Client: My binder covers a patch of helices and loops on a glycosyl transferase from Staphylococcus microti.

The target sequence is MDNIKVSVIIPVFNAEEYIVETLKSVENQTFKKDIEVILINDGSEDNSVQVINEFIANSTKEHIHYRVYDDGENKGQGARRNLGIDIATGESILFLDSDDFIEDQTLEIAYNRLSGTKENDFVVFEWAYYYPETGVTKYVNKERYNLKLALYRNTVEMLLACSTYFTVNKLYKRSFLQRHHIRYGEGYIYEDFEFYVACALKAYRVPVISNILF

The starting binder, a 91-residue minibinder, is MSKEEIKEKKIDEFLKELKELFKEFPDNPEKMMALMEIIVLVFFSHPNGKSREEVKKEIREIIKKYGITDPEVVKALMELLDVLMEILELD

Here is the predicted structure of the unmutated complex.
């Protein structure tokens, strides 16, 4: 019986060139508990699905459980993230784009922080742009995240005032998202803005992790 | 109704109205940028103790900055933000 601690939701569109690096970043995690990786194809026209299936076939990680969904339609990233929320079985959810990667300790640090108390609804961690052609890493709003862990709802309000509107540098309790029916926008520019605002308004406690983990 | 139930209902009302604004103004990035900046302003202003009148004045400056002149759009934005300010006052 699988006891999934983290569901990693990855919408996929024309990602044949970079999906392997993304998946390797999940397989390289120091996190030792069961991970569910949900890959949702959004009507890719390239070899993304074939590349994914070949990666999975060669995987030796017994604690990582892959699920691939491919209905042949293109519905947009928000719709695919919403499907991922509906089918996820993990205690917590990470949204990961098919061209991003996470640092080796990301899931271990984020999950341990999230699980530190029942009252934590999601955790926020620092992230950076990586430019593969130059190898340069550029930080986003690092100076604005220097908050103490004892801050509660006022910390969430300050994060909204000081942070970008990304939904991917966070680990969410699945029960929080489901209890409050939090969904991405579908068919809009900035599909994640509704999700972000709903999380901020409905959360009780959101710790901030100052490490760059994304 | 408990205080938390009232707040949850007002949050659901706000999110519903926000969704309707997205549907009415889907391909205007200036309006989206204005809305995002206004929401950030309201969140930031609450902990700093600004009055509703001070916040509304700043919101109108943002609306002008982004060139939003349609009175129905301005009215919809201001009504949405009244609801948000009520939510934040329900601590």
């Amino acid at each position: 019986m699988d006891n999934i601690k983290v569901s990693v939701i990855i919408p996929v569109f024309n990602a044949e060139e970079y999906i392997v690096e993304t998946l390797k970043s999940v397989e390289n995690q120091t996190f030792k508990k069961d991970i569910e990786v949900i890959l949702i194809n959004d009507g890719s026209e390239d070899n993304s699905v074939q590349v994914i299936n070949e990666f999975i076939a060669n995987s030796t990680k017994e604690h990582i459980h892959y699920r691939v969904y491919d209905d042949g339609e293109n519905k947009g990233q928000g719709a695919r993230r919403n499907l991922g929320i509906d089918i996820a079985t993990g205690e917590s959810i990470l949204f990961l784009d098919s061209d991003d990667f996470i640092e080796d300790q990301t899931l271990e640090i984020a999950y341990n922080r999230l699980s530190g108390t029942k009252e934590n609804d999601f955790v926020v961690f620092e992230w950076a742009y990586y430019y593969p052609e130059t190898g340069v890493t550029k930080y986003v709003n690092k100076e604005r995240y220097n908050l103490k862990l004892a801050l509660y709802r006022n910390t969430v309000e300050m994060l909204l005032a000081c942070s970008t509107y990304f939904t991917v540098n966070k680990l969410y309790k699945r029960s929080f998202l489901q209890r409050h029916h939090i969904r991405y926008g579908e068919g809009y520019i900035y599909e994640d803005f509704e999700f972000y605002v709903a999380c901020a308004l409905k959360a009780y406690r959101v710790p901030v992790i100052s490490n760059i983990l994304f | 109704m408990s205080k938390e139930e009232i707040k949850e209902k007002k949050i659901d009302e706000f999110l519903k109205e926000l969704k309707e604004l997205f549907k009415e103004f889907p391909d205007n990035p200036e309006k989206m940028m204005a809305l995002m900046e206004i929401i950030v302003l309201v969140f930031f202003s609450h902990p700093n103790g600004k009055s509703r009148e001070e916040v509304k004045k700043e919101i109108r400056e943002i609306i002008k900055k982004y060139g939003i002149t349609d009175p129905e759009v301005v009215k919809a934005l201001m009504e949405l933000l009244d609801v948000l300010m009520e939510i934040l006052e329900l601590d």

What is that surface like?

Consultant: It is largely hydrophobic. The binder's first two helices lie over target F193, V197, A198 and L201, with Y188, E194 and K202 nearby. All structures and binding effects here are computed, not measured.

Client: The starting design is the first reference. What do binder substitutions F14→Y, L15→V and I87→L do?

Consultant: F14 rests on target L201, L15 sits against V197 and A198, and I87 grazes L201. The trial ranks far lower. No reliable pose emerges, so the cause is unclear.

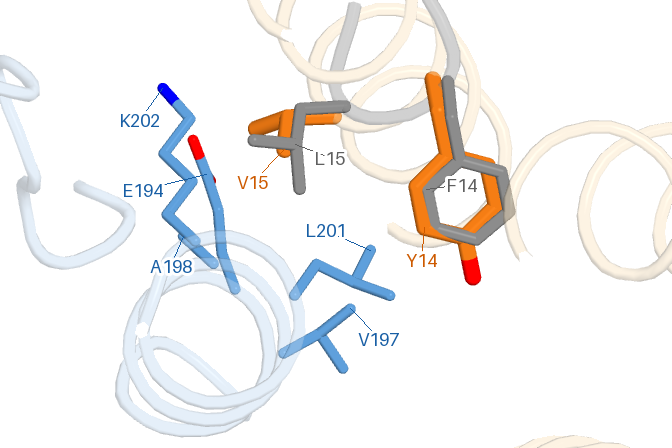
L15→V and F14→Y near target V197, A198 and L201, with old side chains gray, new ones orange and target residues blue. Only one of the repeated predictions is pictured each time, with dashes for its possible hydrogen bonds; the text goes by what most predictions agree on, which may be fewer bonds.

Client: What about I11→V, L15→F and L88→M?

Consultant: I11 touches target L201 and K202, L15 covers V197 and A198, and L88 has no lasting contact. Predicted affinity is much lower, again without a trustworthy pose. Both trials alter L15, which makes it a suspect.

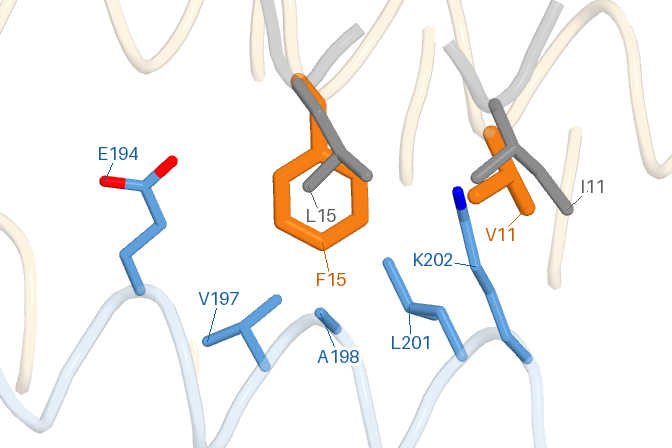
L15→F and I11→V near target V197, A198, L201 and K202.

Client: And M36→V with V40→M, on the second helix?

Consultant: M36 lies against target Y165 and F193, and V40 against A161 and Y165. The pair comes out ahead in the prediction and becomes the reference. V36 keeps the same partners, while M40 reaches F193 and Y196. Binder M32 also gains target I189, and F43 gains V197. Moving the long, flexible side chain one turn along may fit this aromatic surface better.

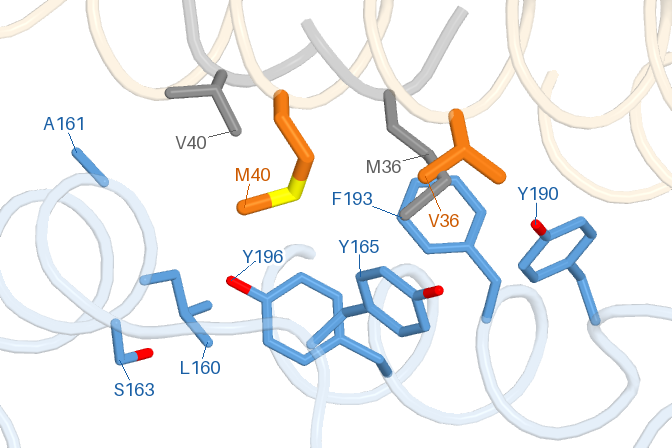
M36→V and V40→M near target Y165, F193 and Y196.

Client: What happens with P26→R?

Consultant: P26, on the first helix, only brushes target G187 and Y188. The substitution is predicted to stabilize the complex and is kept. R26 lies against Y188, although binder K23 loses its hold on that ring. Arginine probably offers a reach that proline lacks.

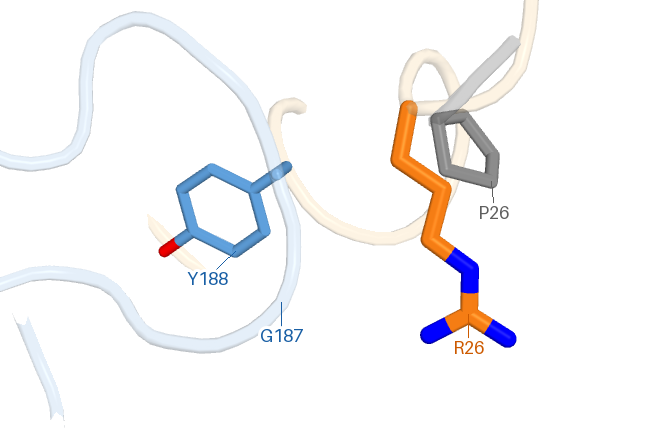
P26→R beside target G187 and Y188.

Client: How do L15→K, V36→Y and F44→D fare?

Consultant: In the reference, L15 touches target A198, V36 touches Y165, Y190 and F193, and F44 touches L160. The trial ranks far lower. The binder shifts: K15 meets T155 and L201, Y36 retains Y190 and F193, and D44 forms a salt bridge with R144. Binder D12 loses its bridge to K202, and F22 leaves Y188. Putting charges on a hydrophobic face is a plausible cause.

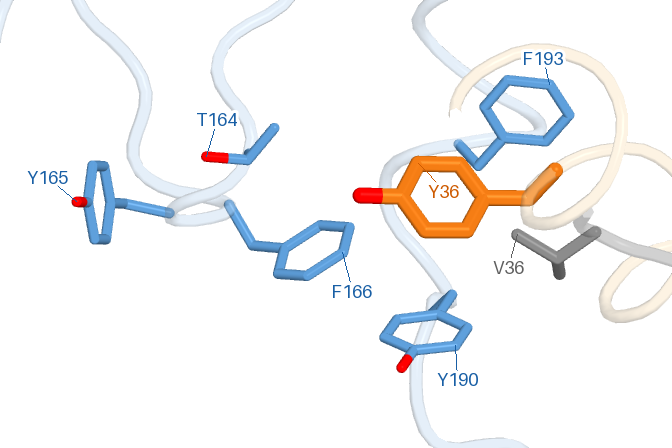
V36→Y near target Y165, Y190 and F193.

Client: What does I39→W do?

Consultant: I39, on the second helix, rests on target F193. The substitution is predicted to be very harmful. W39 spreads across F193, Y196, V197, A200 and L201, but the pose moves, and binder V36, M40 and F43 lose Y190, F193 and L160 respectively. The ring seems too bulky, making its contacts at its neighbors' expense.

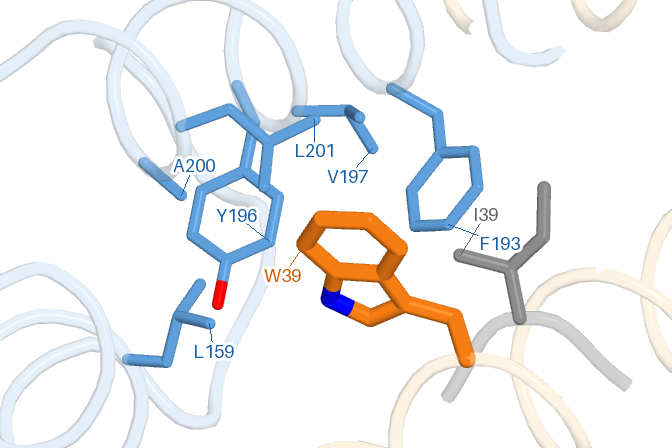
I39→W near target F193, Y196, V197 and L201.

Client: And K19→H with I39→V?

Consultant: K19 forms a salt bridge with target E194, and I39 sits on F193. Predicted affinity is higher, and both carry forward. H19 lies against E194 and hydrogen-bonds to it, while V39 keeps F193. Binder F43 trades L160 for L159, and H46 and P47 settle on V156. A smaller residue at 39 may let the helix seat better, though the histidine could equally be responsible.

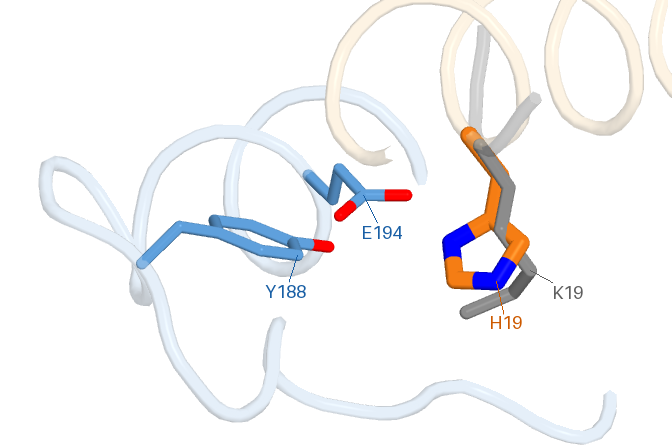
K19→H near target Y188 and E194.

Client: What about P47→V?

Consultant: P47, in the loop after the second helix, touches target V156. The substitution is predicted to be harmless but no help, so the reference stands. V47 gives up V156 and just skims L160, suggesting that the proline's contact matters little.

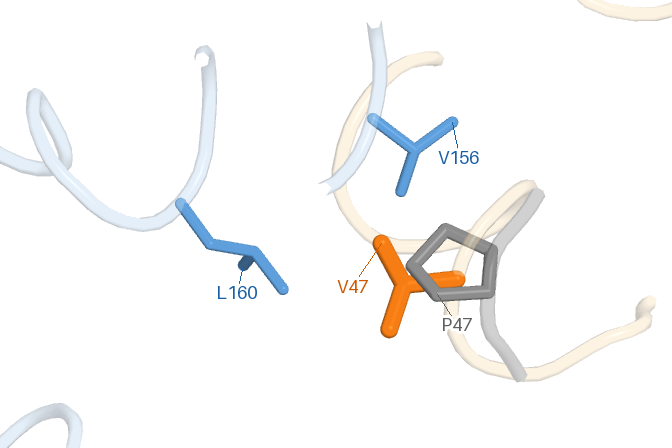
P47→V near target V156 and L160.

Client: How about I11→L and I87→M?

Consultant: I11 contacts target L201 and K202, while I87, on the fourth helix, grazes L201. The pair comes out behind in the prediction. L11 keeps both partners and M87 reaches L201, but binder L84 loses it. The methionine may merely displace a neighbor, although these contacts don't clearly explain the drop.

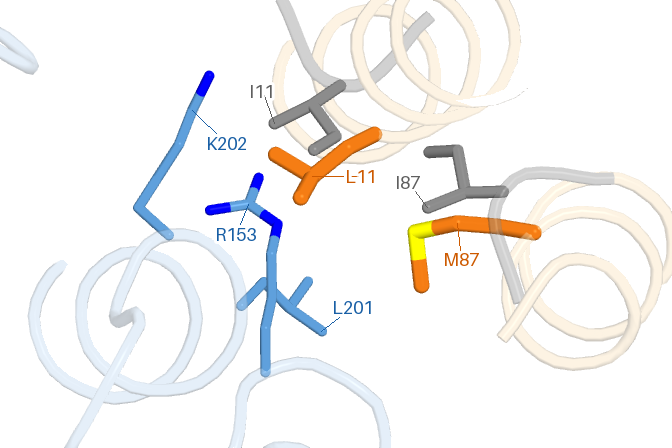
I11→L and I87→M near target R153, L201 and K202.

Client: And L41→A with K64→R?

Consultant: Neither L41, on the second helix, nor K64, on the third, touches the target consistently. Predicted affinity is essentially unchanged, and neither substitution is kept. The new residues also stay clear of the target, which probably explains it.

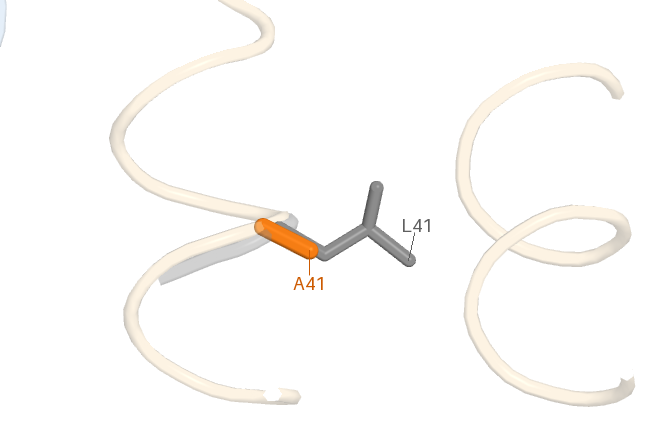
L41→A, with no target residue close enough to draw.

Client: What do K23→Q, H46→F and K75→R do?

Consultant: K23 brushes target Y188, H46 rests on V156, and K75 makes no regular contact. The trial ranks higher and becomes the reference. Q23 hydrogen-bonds to Y188, while F46 and R75 have no stable partner. Binder K7 and R26 gain hydrogen bonds to the backbone of target Y152 and E186 respectively, and F44 gains L159, though L84 leaves L201. The new polar contacts may explain the gain, but no single substitution can be credited.

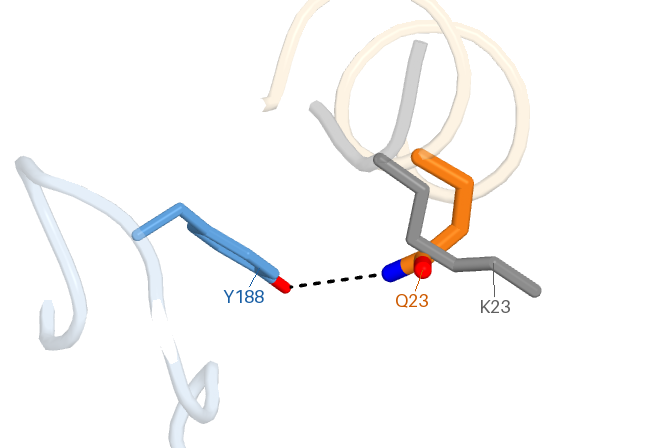
K23→Q beside target Y188.

Client: What about L15→H and H19→Y?

Consultant: L15 now touches target V197, A198 and K202, and H19 hydrogen-bonds to E194. The pair is predicted to destabilize the complex severely. H15 retains A198 and hydrogen-bonds to K202 but loses V197, and Y19 hardly reaches E194. Either the lost hydrophobic contact or the lost bond to E194 could be costly.

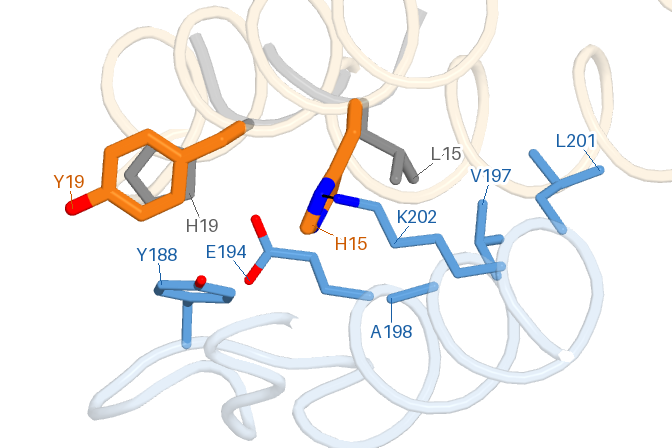
L15→H and H19→Y near target E194, V197, A198 and K202.

Client: And L15→F with Q23→E?

Consultant: L15 has those same partners, and Q23 hydrogen-bonds to target Y188. This comes out far behind in the prediction. F15 adds L201, but E23 loses the hydrogen bond, and binder H19 no longer nestles against E194. The larger ring may crowd the helix, or the glutamate may be repelled by the acidic residues nearby.

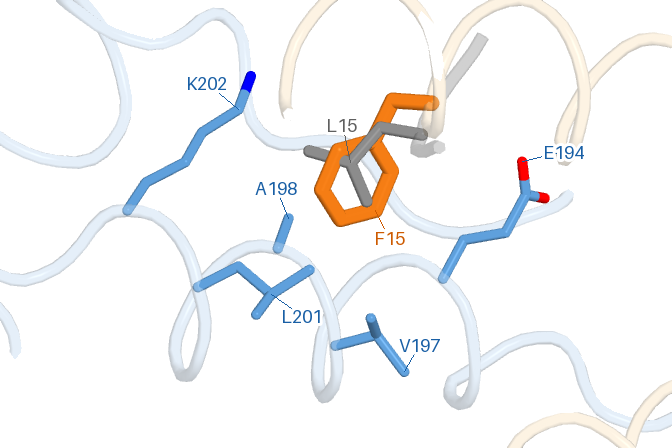
L15→F near target V197, A198, L201 and K202.

Client: How do I11→N and F22→I fare?

Consultant: I11 rests on target L201, and F22 on Y188, F193 and E194. The trial ranks about level, so the reference stays. N11 keeps L201 and hydrogen-bonds to its backbone and to Y152. I22 loses F193, which binder L18 picks up. Gains and losses may cancel.

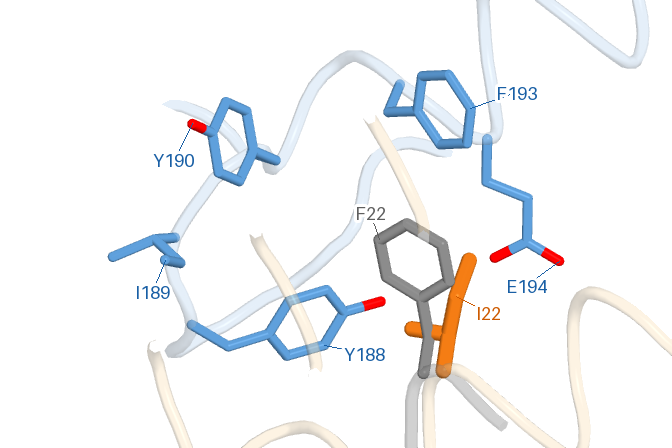
F22→I near target Y188, F193 and E194.

Client: What does F44→M do?

Consultant: F44 covers target L159, L160 and S163. The substitution is predicted to be neutral and is not carried forward. M44 touches only L160, so a flexible hydrophobic side chain seems sufficient here.

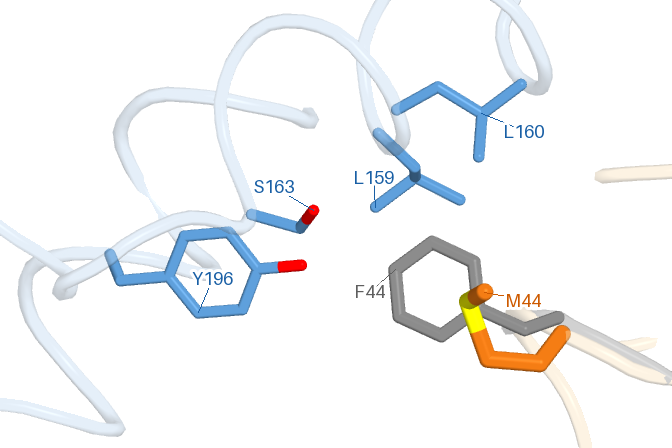
F44→M near target L159, L160 and S163.

Client: And F14→N with P47→E?

Consultant: F14 lies across target V197 and L201, and P47 touches V156. Predicted affinity is far lower. N14 scarcely reaches L201, E47 moves onto L160, and binder F44 loses L159. Binder L15 and L84 gain L201, evidently without compensating. Since position 47 tolerates valine, I suspect the missing phenylalanine, though the new charge could also hurt.

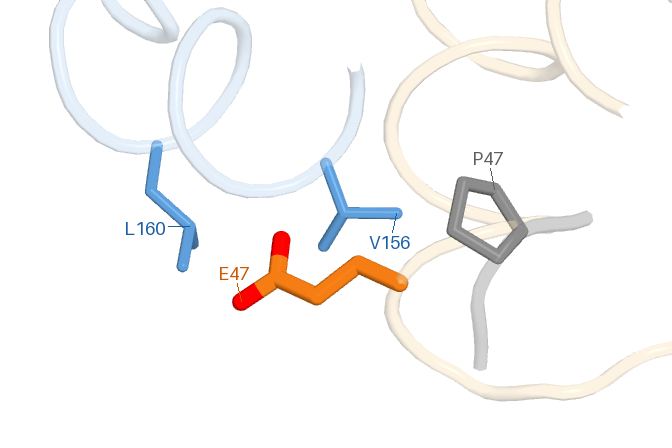
P47→E near target V156 and L160.

Client: What about L18→Y?

Consultant: L18, on the first helix, sits against target V197. The substitution ranks lower. Y18 touches F193 and E194 as well as V197, but binder L15 loses V197 and F22 loses F193. The larger ring apparently crowds out its neighbors.

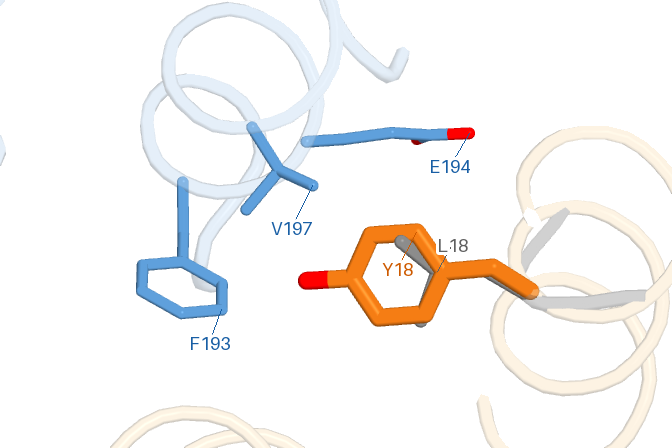
L18→Y near target F193, E194 and V197.

Client: Which design is best overall?

Consultant: The one carrying K19→H, K23→Q, P26→R, M36→V, I39→V, V40→M, H46→F and K75→R. It ranks far higher than the start, with a confidently predicted interface.

Its sequence is MSKEEIKEKKIDEFLKELHELFQEFRDNPEKMMALVEIVMLVFFSFPNGKSREEVKKEIREIIKKYGITDPEVVRALMELLDVLMEILELD

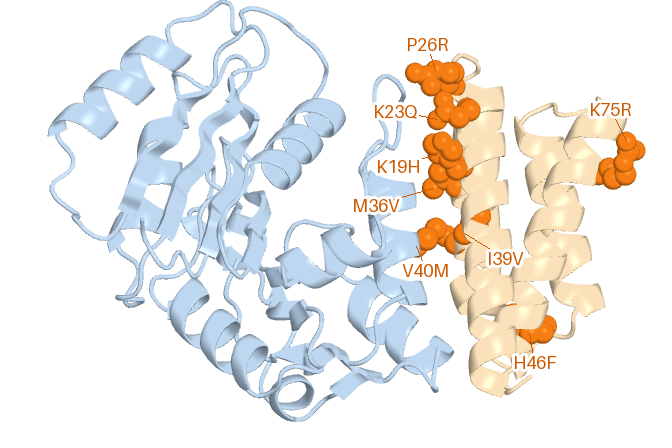
The whole final complex, with the target pale blue, the binder pale orange and side chains that differ from the start as orange spheres.

Client: So what does this target want from a binder?

Consultant: The predictions favor a closely fitted hydrophobic center. Binder F14, L15 and L18 cover the stretch from target V197 to L201, and F43 joins them at V197. Leucine looks safest at 15: every trial replacing it ranks far lower, though none changes it alone. Around target F193, the favored arrangement is compact valines at binder 36 and 39, with methionine at 40.

At the rim, the predictions favor polar partners: binder H19 for target E194, Q23 and R26 for Y188 and its loop, and E8 and D12 for K202. Binder 44 accepts phenylalanine or methionine, and 47 proline or valine.

They argue against large rings at 18 and 39 and, less directly, against polar or charged residues at 14 and 15. Extra contacts are a poor bargain when they push neighboring side chains off the target.